Designing a nanobody against a halobacterial monooxygenase

How does a protein grip a surface that mixes exposed charge with greasy side chains? The target, an antibiotic biosynthesis monooxygenase from Halobacteria, offers helices, strands and loops where glutamates and aspartates lie among phenylalanines, leucines and prolines. Any partner must displace water here, and pays a price for each charge it buries unpaired.

Target sequence: MIVLHAVFPINPDKLDEALDLAETMVEASNEEPGVINYRAATDVGAGNLLRFFEQYEDAAAMEAHVESDHFEEFEAALPDLLAGDPDITRFDVESVSDVEL

Starting nanobody: QVQLVESGGGLVQAGGSLRLSCAASGRPLILFPMGWFRQAPGKEREFVAAIQMYNGSTYYADSVKGRFTISRDNAKNTVYLQMNSLKPEDTAVYYCAAKFDPLDYDEDSEYNYWGQGTQVTVSS

This is the structural model for those sequences.
Amino acid sequence: MIVLHAVFPINPDKLDEALDLAETMVEASNEEPGVINYRAATDVGAGNLLRFFEQYEDAAAMEAHVESDHFEEFEAALPDLLAGDPDITRFDVESVSDVEL
Amino acid sequence: QVQLVESGGGLVQAGGSLRLSCAASGRPLILFPMGWFRQAPGKEREFVAAIQMYNGSTYYADSVKGRFTISRDNAKNTVYLQMNSLKPEDTAVYYCAAKFDPLDYDEDSEYNYWGQGTQVTVSS
Repeated sequence: MIVLHAVFPINPDKLDEALDLAETMVEASNEEPGVINYRAATDVGAGNLLRFFEQYEDAAAMEAHVESDHFEEFEAALPDLLAGDPDITRFDVESVSDVEL
Repeated sequence: QVQLVESGGGLVQAGGSLRLSCAASGRPLILFPMGWFRQAPGKEREFVAAIQMYNGSTYYADSVKGRFTISRDNAKNTVYLQMNSLKPEDTAVYYCAAKFDPLDYDEDSEYNYWGQGTQVTVSS
């Protein structure tokens, strides 16, 4: 399983546009085969930090996602949306278990 | 669909300089790390340099550190390799490559897109 945590610093003047694109990305990405979970959120302390939490079955699923129309639409918009450099971290996960409460 | 086209190769005397360009087309590669690899005749393809397109972080093979500089122009979707103080050992076909994930910049098996290559020949 592969997990990505991506952070996009968004120009505050472009935040509404970025959030609309993120909603489209989340909806379409959760329909992809091999995408386990795909979520976006804003940072509590900095509302212009757009975060993606992405879980993939394997590298092939991640590659298919990057080649999708919704990913290309988001990537094409980034130059106009960004206020700074993105930060992307990959986690290679060997096991997953639920924490029982 | 991504296409990578290298240019700027040629014949140069030892101690000289060349600037390679790699133009990417088909889609923006803002989130794609890009790199340069080279292959001399009868040798394995080896890592030269890589750049993170989204933040400009750079990585170099030890054999080229201080002589080669990788840079980007995101508006042109292009990566450059400035090669200074060239040696006969730098003679190779130079390949531009791009990948999807942030890991293993120096592993050619991790790269998804490849150019056709440009020849660099350094005469003594």

All structures here are computed, and each change in binding is a prediction, not a measurement. Numbering runs sequentially along each chain, without an antibody scheme. Each round makes substitutions in the binder and compares the variant with the reference, the best design so far.

Round 1. Would changing leucine 31 to glycine and tyrosine 113 to isoleucine make predicted binding weaker or stronger?

Result: Much weaker, most likely. In the reference, Leu31 of the binder's CDR1 loop nestles against target Phe8, Phe71 and Leu78, while Tyr113 in CDR3 hydrogen-bonds to target Glu67. The variant gives up a hydrophobic side chain and a hydroxyl, and cannot be placed reliably. Either loss could be responsible.

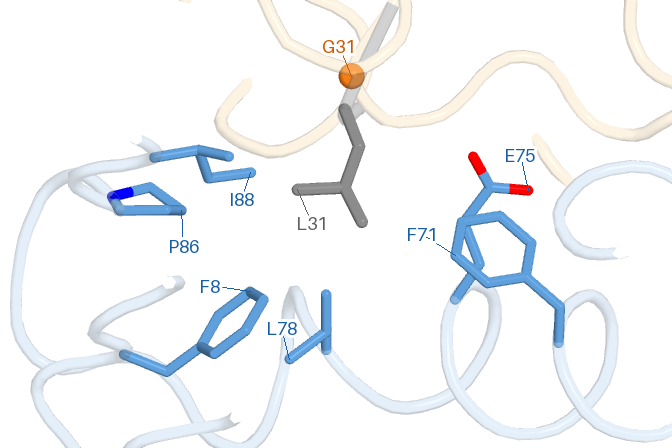
Leucine 31 to glycine near target Phe8, Phe71 and Leu78, with the old side chain gray, the new one orange and target residues blue. Only one of the repeated predictions is pictured each time, with dashes for its possible hydrogen bonds; a bond that most other predictions lack is treated as absent in the text.

Round 2. If we change asparagine 55 to aspartate, does the modelled binder hold on any differently?

Result: Yes, it is predicted to lose hold. Asn55 in CDR2 rests against target Asp85. The variant has no dependable pose, but repulsion between neighbouring carboxylates is a plausible cause.

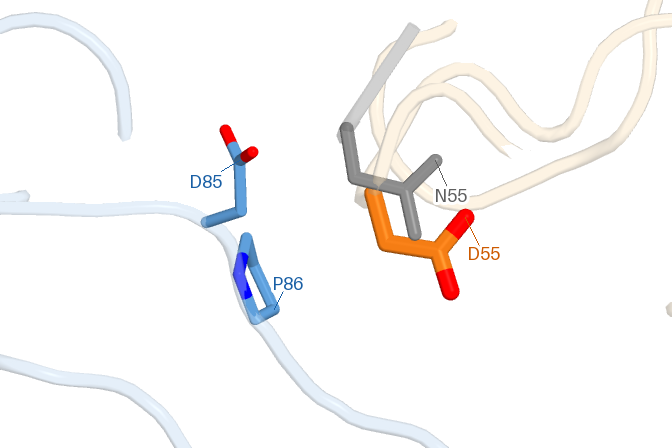
Asparagine 55 to aspartate, with target Asp85 and Pro86.

Round 3. Consider phenylalanine 100 to leucine with asparagine 112 to arginine. Does the pair raise, lower or preserve predicted binding?

Result: It roughly preserves it. In CDR3, Leu100 keeps the phenylalanine's contacts with target Glu63 and Val66 and adds Glu67. Position 112 trades a hydrogen bond to target Glu63 for a salt bridge with Glu67. Both may be neutral, or their effects may cancel. The starting design remains the reference.

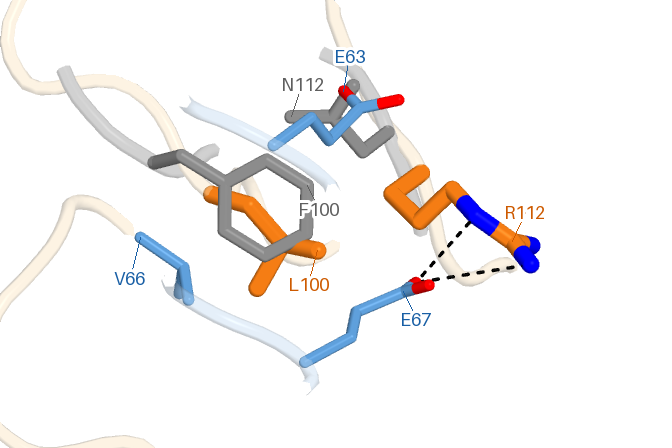
Phenylalanine 100 to leucine and asparagine 112 to arginine, with target Glu63, Val66 and Glu67.

Round 4. Do isoleucine 30 to histidine and leucine 31 to tyrosine make this a weaker binder in the model?

Result: Yes, far weaker by prediction. Binder Ile30 lies against target Pro79, and the backbones of Ile30 and Leu31 hydrogen-bond to target Glu75. No trustworthy pose emerges for the variant. Bulky, partly polar rings may fit poorly where aliphatic side chains meet a hydrophobic patch.

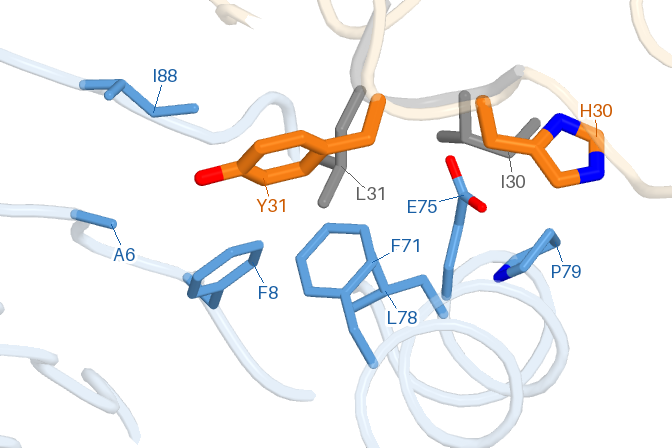
Isoleucine 30 to histidine and leucine 31 to tyrosine, with target Phe8, Phe71, Leu78 and Pro79.

Round 5. What does asparagine 55 to arginine do to predicted binding?

Result: It strengthens it. Where the asparagine touched target Asp85, the longer, positive arginine forms a salt bridge with target Asp87. Together with round 2, this suggests that the acidic stretch favors an opposite charge. The Arg55 variant becomes the reference.

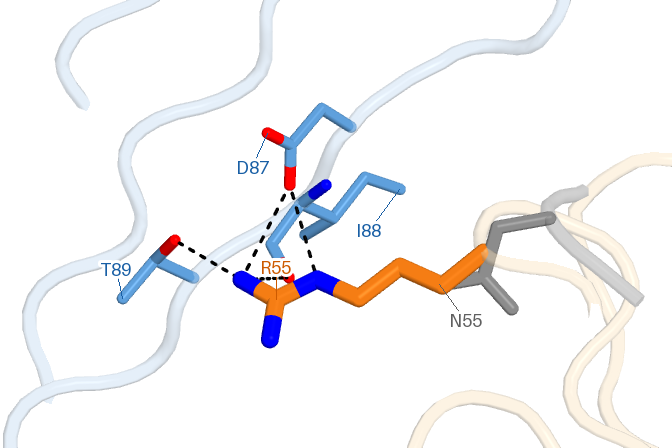
Asparagine 55 to arginine near target Asp87, with the old binder laid onto the new pose.

Round 6. Is proline 28 to threonine expected to enhance or reduce affinity?

Result: It is expected to reduce it. Pro28 in CDR1 sits against target Glu75 and Ala76, and threonine keeps only Ala76. Elsewhere, binder Phe100 leaves target Leu4 and Met62 and meets Glu67. Removing the rigid ring may shift how the binder sits.

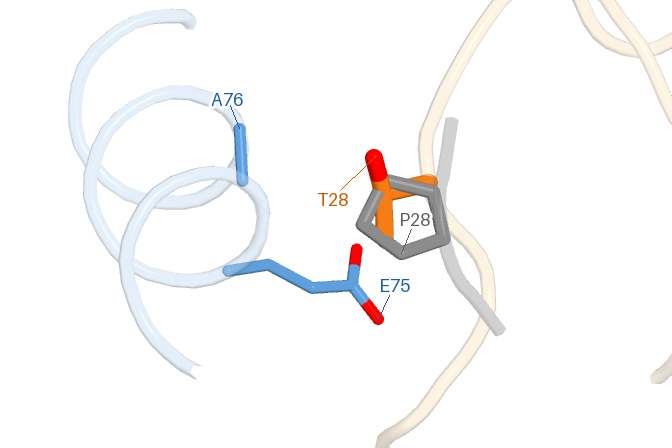
Proline 28 to threonine, with target Glu75 and Ala76.

Round 7. Would proline 28 to threonine together with proline 33 to leucine give weaker or stronger predicted binding?

Result: Stronger, most likely. Thr28 only grazes target Glu75 and Ala76, and position 33 of CDR1 has no lasting contact before or after. However, binder Arg55 gains a hydrogen bond to the backbone of target Pro86, and Phe100 reaches target Phe71. Comparison with round 6 credits Leu33, at least alongside Thr28, perhaps because it lets the loop settle differently. Both substitutions enter the reference.

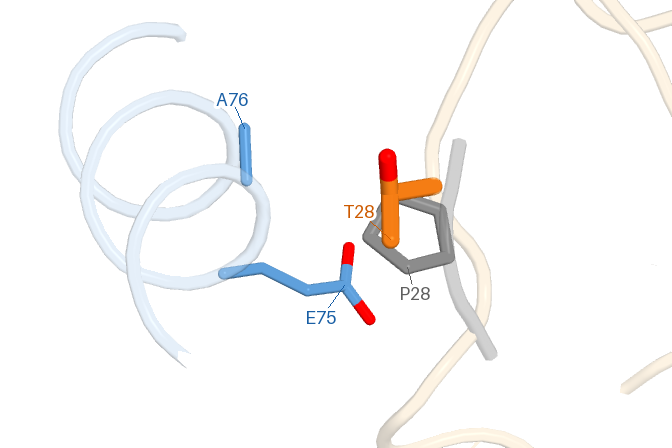
Proline 28 to threonine, with target Glu75 and Ala76.

Round 8. If we swap isoleucine 30 to leucine and leucine 103 to methionine, does the predicted hold change?

Result: Not really; it is about the same. Binder position 30 keeps target Pro79 but lets go of Glu75. In CDR3, Met103 brushes target Arg90, as leucine did, and also Asp92. These conservative swaps change little, and neither is kept.

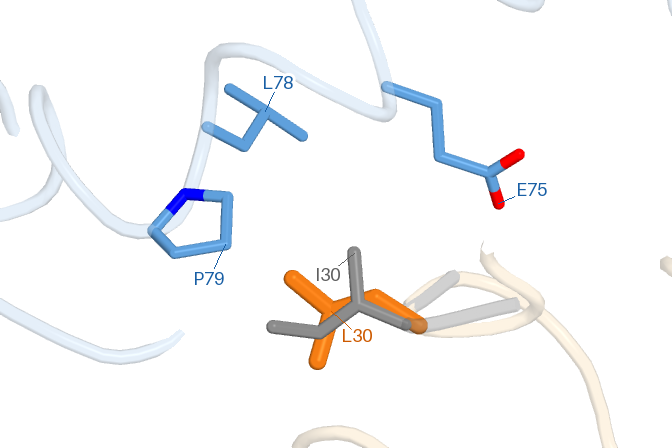
Isoleucine 30 to leucine, with target Glu75, Leu78 and Pro79.

Round 9. Consider methionine 53 to glycine with asparagine 112 to lysine. Is predicted binding raised, lowered or preserved?

Result: It is raised. Asn112 scarcely reached target Glu63, whereas Lys112 lies against Glu67. Position 53 in CDR2 stays clear of the target, but nearby Arg55 now also packs against target Asp87. Binder Leu31 and Phe32 lose contact with target Glu75. Lysine may suit the acidic helix and glycine may free the loop, though their shares cannot be separated. Both join the reference.

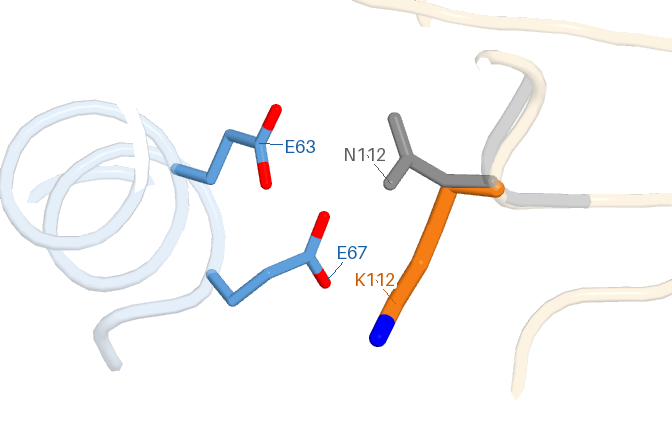
Asparagine 112 to lysine, with target Glu63 and Glu67.

Round 10. Does glutamine 52 to serine make this a weaker binder in the model?

Result: Yes, it is predicted to be weaker. Neither residue at this CDR2 position makes sustained contact with the target, yet binder Arg55 loses its packing against target Asp87. Glutamine may help support the loop.

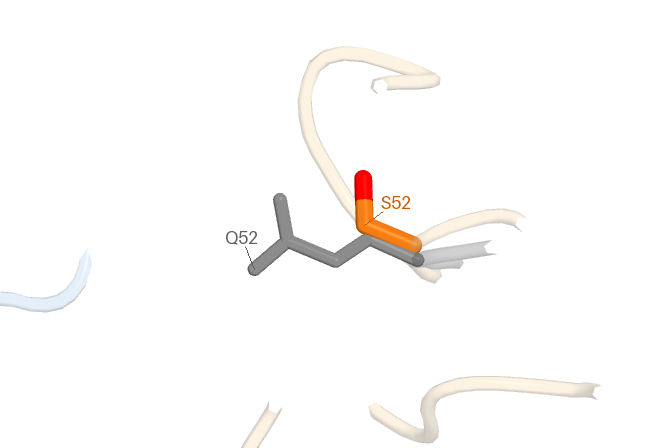
Glutamine 52 to serine, with no target residue close enough to draw.

Round 11. What does methionine 34 to arginine do to computed binding?

Result: It weakens it. This CDR1 position stays off the target in both designs, and binder Thr28 and Ile30 actually gain contacts with target Glu75, so the interface does not explain the loss. Residue 34 usually points into a nanobody's core, where a charge could be disruptive.

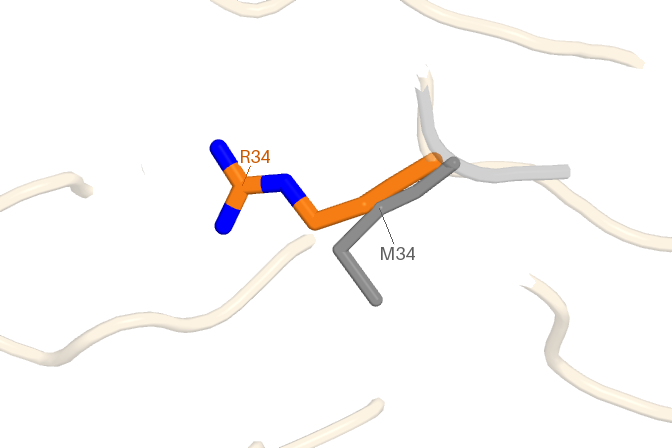
Methionine 34 to arginine, with no target residue near enough to show.

Round 12. Are aspartate 101 to glutamate and leucine 103 to glycine expected to enhance or reduce affinity?

Result: They are expected to reduce it. Asp101 in CDR3 forms a salt bridge with target Arg90, which Leu103 touches lightly. Both replacements lose contact. Glutamate keeps the charge, so its extra length or a looser glycine-containing loop may spoil the pairing.

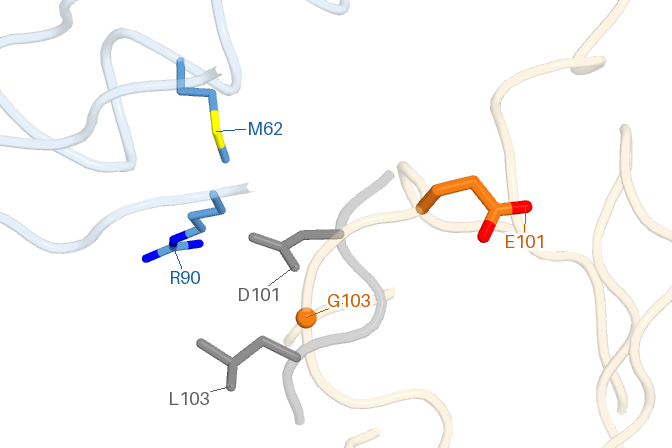
Aspartate 101 to glutamate and leucine 103 to glycine, with target Met62 and Arg90.

Round 13. Would the leucine 31 to phenylalanine variant be predicted to bind more weakly or more strongly?

Result: Far more weakly, most likely. The ring still meets target Phe8, Phe71 and Leu78, and exchanges Pro86 for Glu75 and Ile88. Meanwhile binder Phe100 loses target Phe71, and Arg55 stops packing against target Asp87. The patch seems sized for leucine, with a larger residue displacing other parts of the binder. The glycine and tyrosine variants are consistent with that reading.

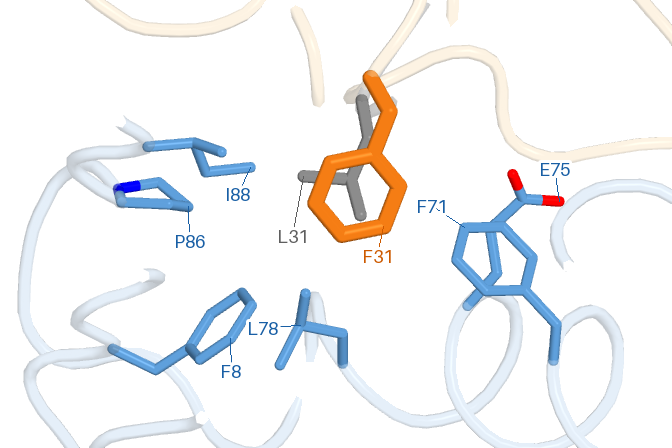
Leucine 31 to phenylalanine, with target Phe8, Phe71, Leu78 and Ile88.

Round 14. If we introduce leucine 103 to proline and lysine 112 to aspartate, does the modelled grip change?

Result: Yes, it is predicted to loosen greatly. Pro103 loses the faint contact with target Arg90. Lys112 lay against target Glu67, while Asp112 brings a negative charge close to Glu63. Repulsion is a likely contributor, though proline may also distort CDR3.

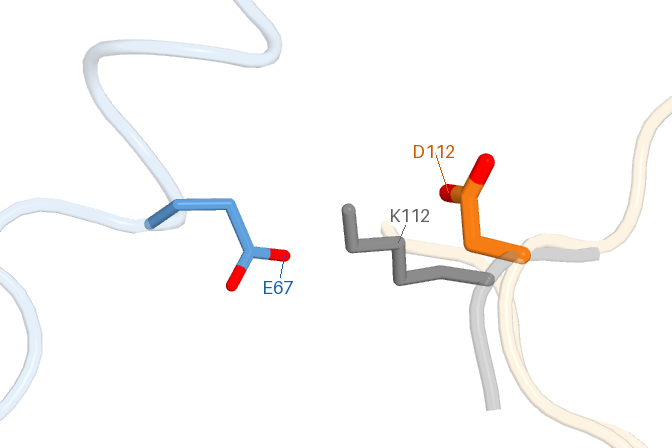
Lysine 112 to aspartate, with target Glu67.

Round 15. Consider threonine 28 to proline with arginine 55 to aspartate. Do they raise, lower or preserve predicted binding?

Result: They lower it. Pro28 regains its packing against target Glu75 and Ala76, but Asp55 forfeits the salt bridge to target Asp87 and only skims Asp85. Rounds 2 and 5 make the charge reversal the likelier cause.

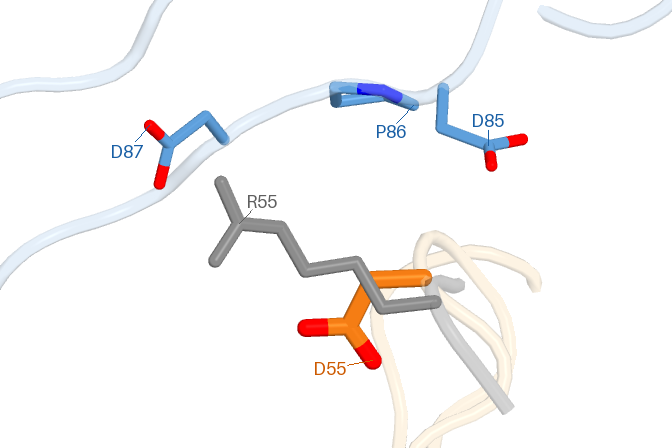
Arginine 55 to aspartate, with target Asp85, Pro86 and Asp87.

Round 16. Do arginine 27 to glycine and leucine 29 to phenylalanine weaken the modelled binder?

Result: Yes, predicted binding falls sharply. Arg27 in CDR1 forms salt bridges with target Glu67, Glu72 and Glu75 and hydrogen-bonds to the backbone of Val66. Glycine keeps none of this. Position 29 just grazes target Glu75 either way, so losing the arginine probably matters more, although it is not tested alone.

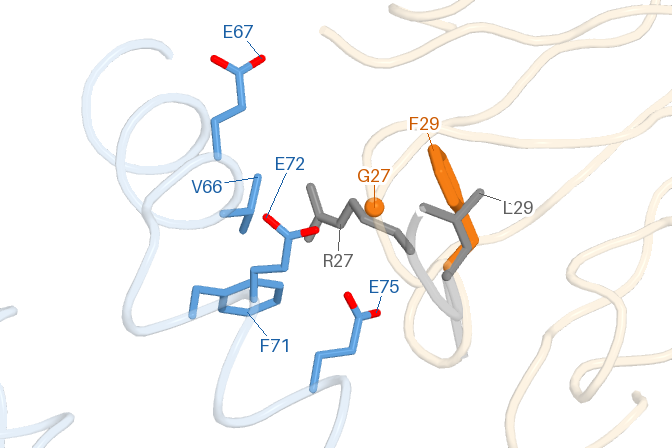
Arginine 27 to glycine and leucine 29 to phenylalanine, with target Val66, Glu67, Glu72 and Glu75.

Round 17. What do phenylalanine 32 to proline and tyrosine 113 to leucine do to predicted binding?

Result: They weaken it greatly. Binder Phe32 lightly touches target Val66, Glu67 and Glu75, and Tyr113 hydrogen-bonds to Glu67. The variant's placement is uncertain. Proline may bend CDR1, and leucine has no hydroxyl to offer the glutamate.

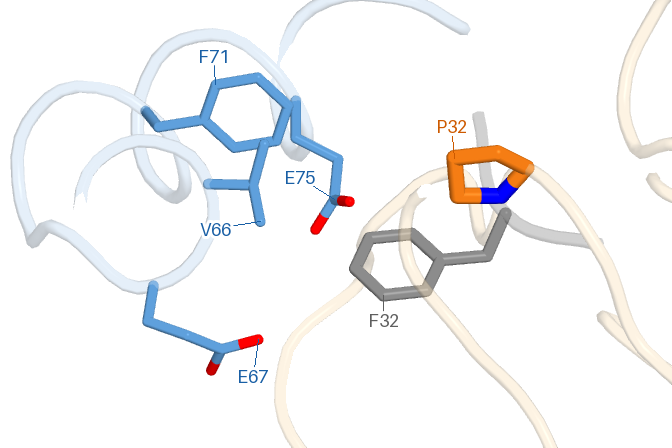
Phenylalanine 32 to proline near target Val66, Glu67 and Glu75, with the variant laid onto the earlier design's pose.

Round 18. Are arginine 27 to asparagine and tyrosine 54 to tryptophan expected to be affinity-enhancing or affinity-reducing?

Result: Expected to be strongly reducing. Short, neutral Asn27 cannot keep the salt bridges to the target's glutamates. In CDR2, Tyr54 rests on target Pro86 and Ile88, whereas tryptophan spreads over Pro79, Leu82, Asp85 and Pro86. Binder Arg55 also loses target Asp87. The broader ring evidently does not make up for the missing charge pairs, and may itself dislodge Arg55.

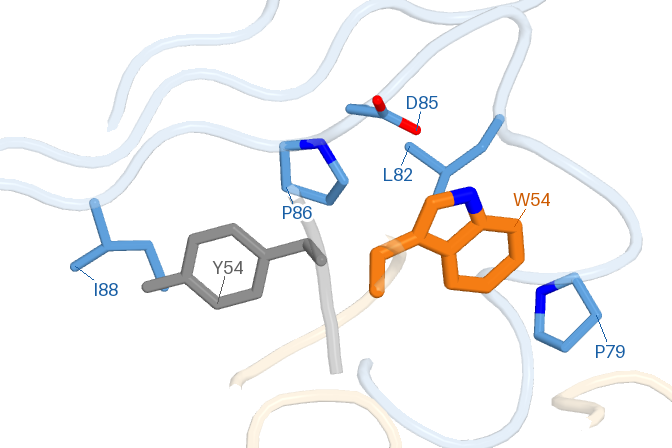
Tyrosine 54 to tryptophan, with target Pro79, Leu82, Pro86 and Ile88.

Round 19. Would leucine 29 to threonine with isoleucine 30 to leucine leave predicted binding weaker or stronger?

Result: Much weaker, most likely. Thr29 loses a slight contact with target Glu75. Ile30 packed against target Leu78 and Pro79, but Leu30 only brushes Leu78 and Leu82, and binder Leu31 slips off target Phe8. Leu30 was tolerated in round 8, on an earlier reference, hinting that Leu29 helps hold CDR1 in shape.

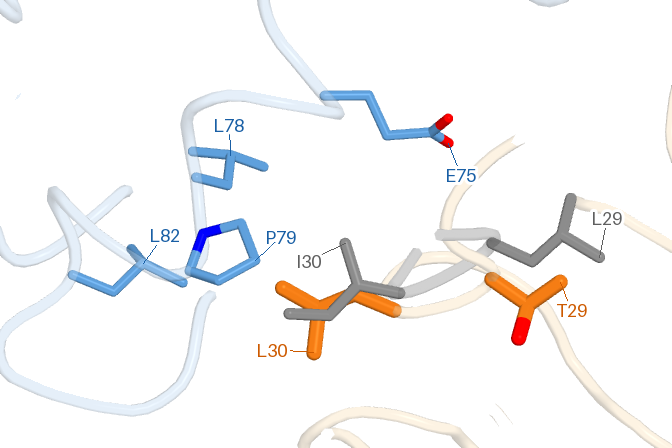
Leucine 29 to threonine and isoleucine 30 to leucine, with target Glu75, Leu78, Pro79 and Leu82.

The best design overall comes from round 9 and carries Thr28, Leu33, Gly53, Arg55 and Lys112. It is predicted to bind far better than the starting nanobody, with a confidently modelled interface.

Final sequence: QVQLVESGGGLVQAGGSLRLSCAASGRTLILFLMGWFRQAPGKEREFVAAIQGYRGSTYYADSVKGRFTISRDNAKNTVYLQMNSLKPEDTAVYYCAAKFDPLDYDEDSEYKYWGQGTQVTVSS

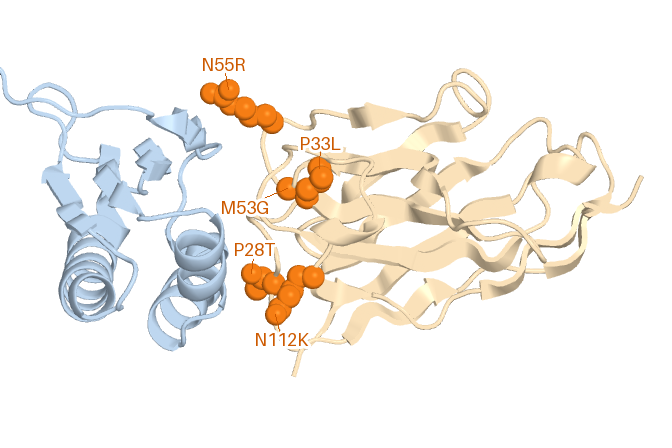
The whole final complex, with the target pale blue, the binder pale orange and side chains that differ from the start as orange spheres.

For this target, the predictions favor a snug hydrophobic centre surrounded by complementary charges. Binder Leu31 fits against target Phe8, Phe71, Leu78 and Pro86. Around it, aliphatic Ile30 covers target Leu78 and Pro79, aromatic Tyr54 covers Pro86 and Ile88, and Phe100 covers Val66 and Phe71.

The target's acids call for long, positive side chains: binder Arg27 among the helix glutamates, Arg55 at Asp87 and Lys112 beside Glu67. Binder Tyr113 supplies a hydrogen bond to Glu67, and Asp101 pairs with target Arg90. Several of these preferences rest on paired substitutions and are less certain than those at 31 and 55.

The predictions argue against aromatic rings or glycine at binder position 31, acids at 55 or 112, and removing the charge at 27. They also favor keeping binder Leu29, Met34 and Gln52, and pairing Thr28 with Leu33. These residues hardly meet the target, but appear to position the ones that do.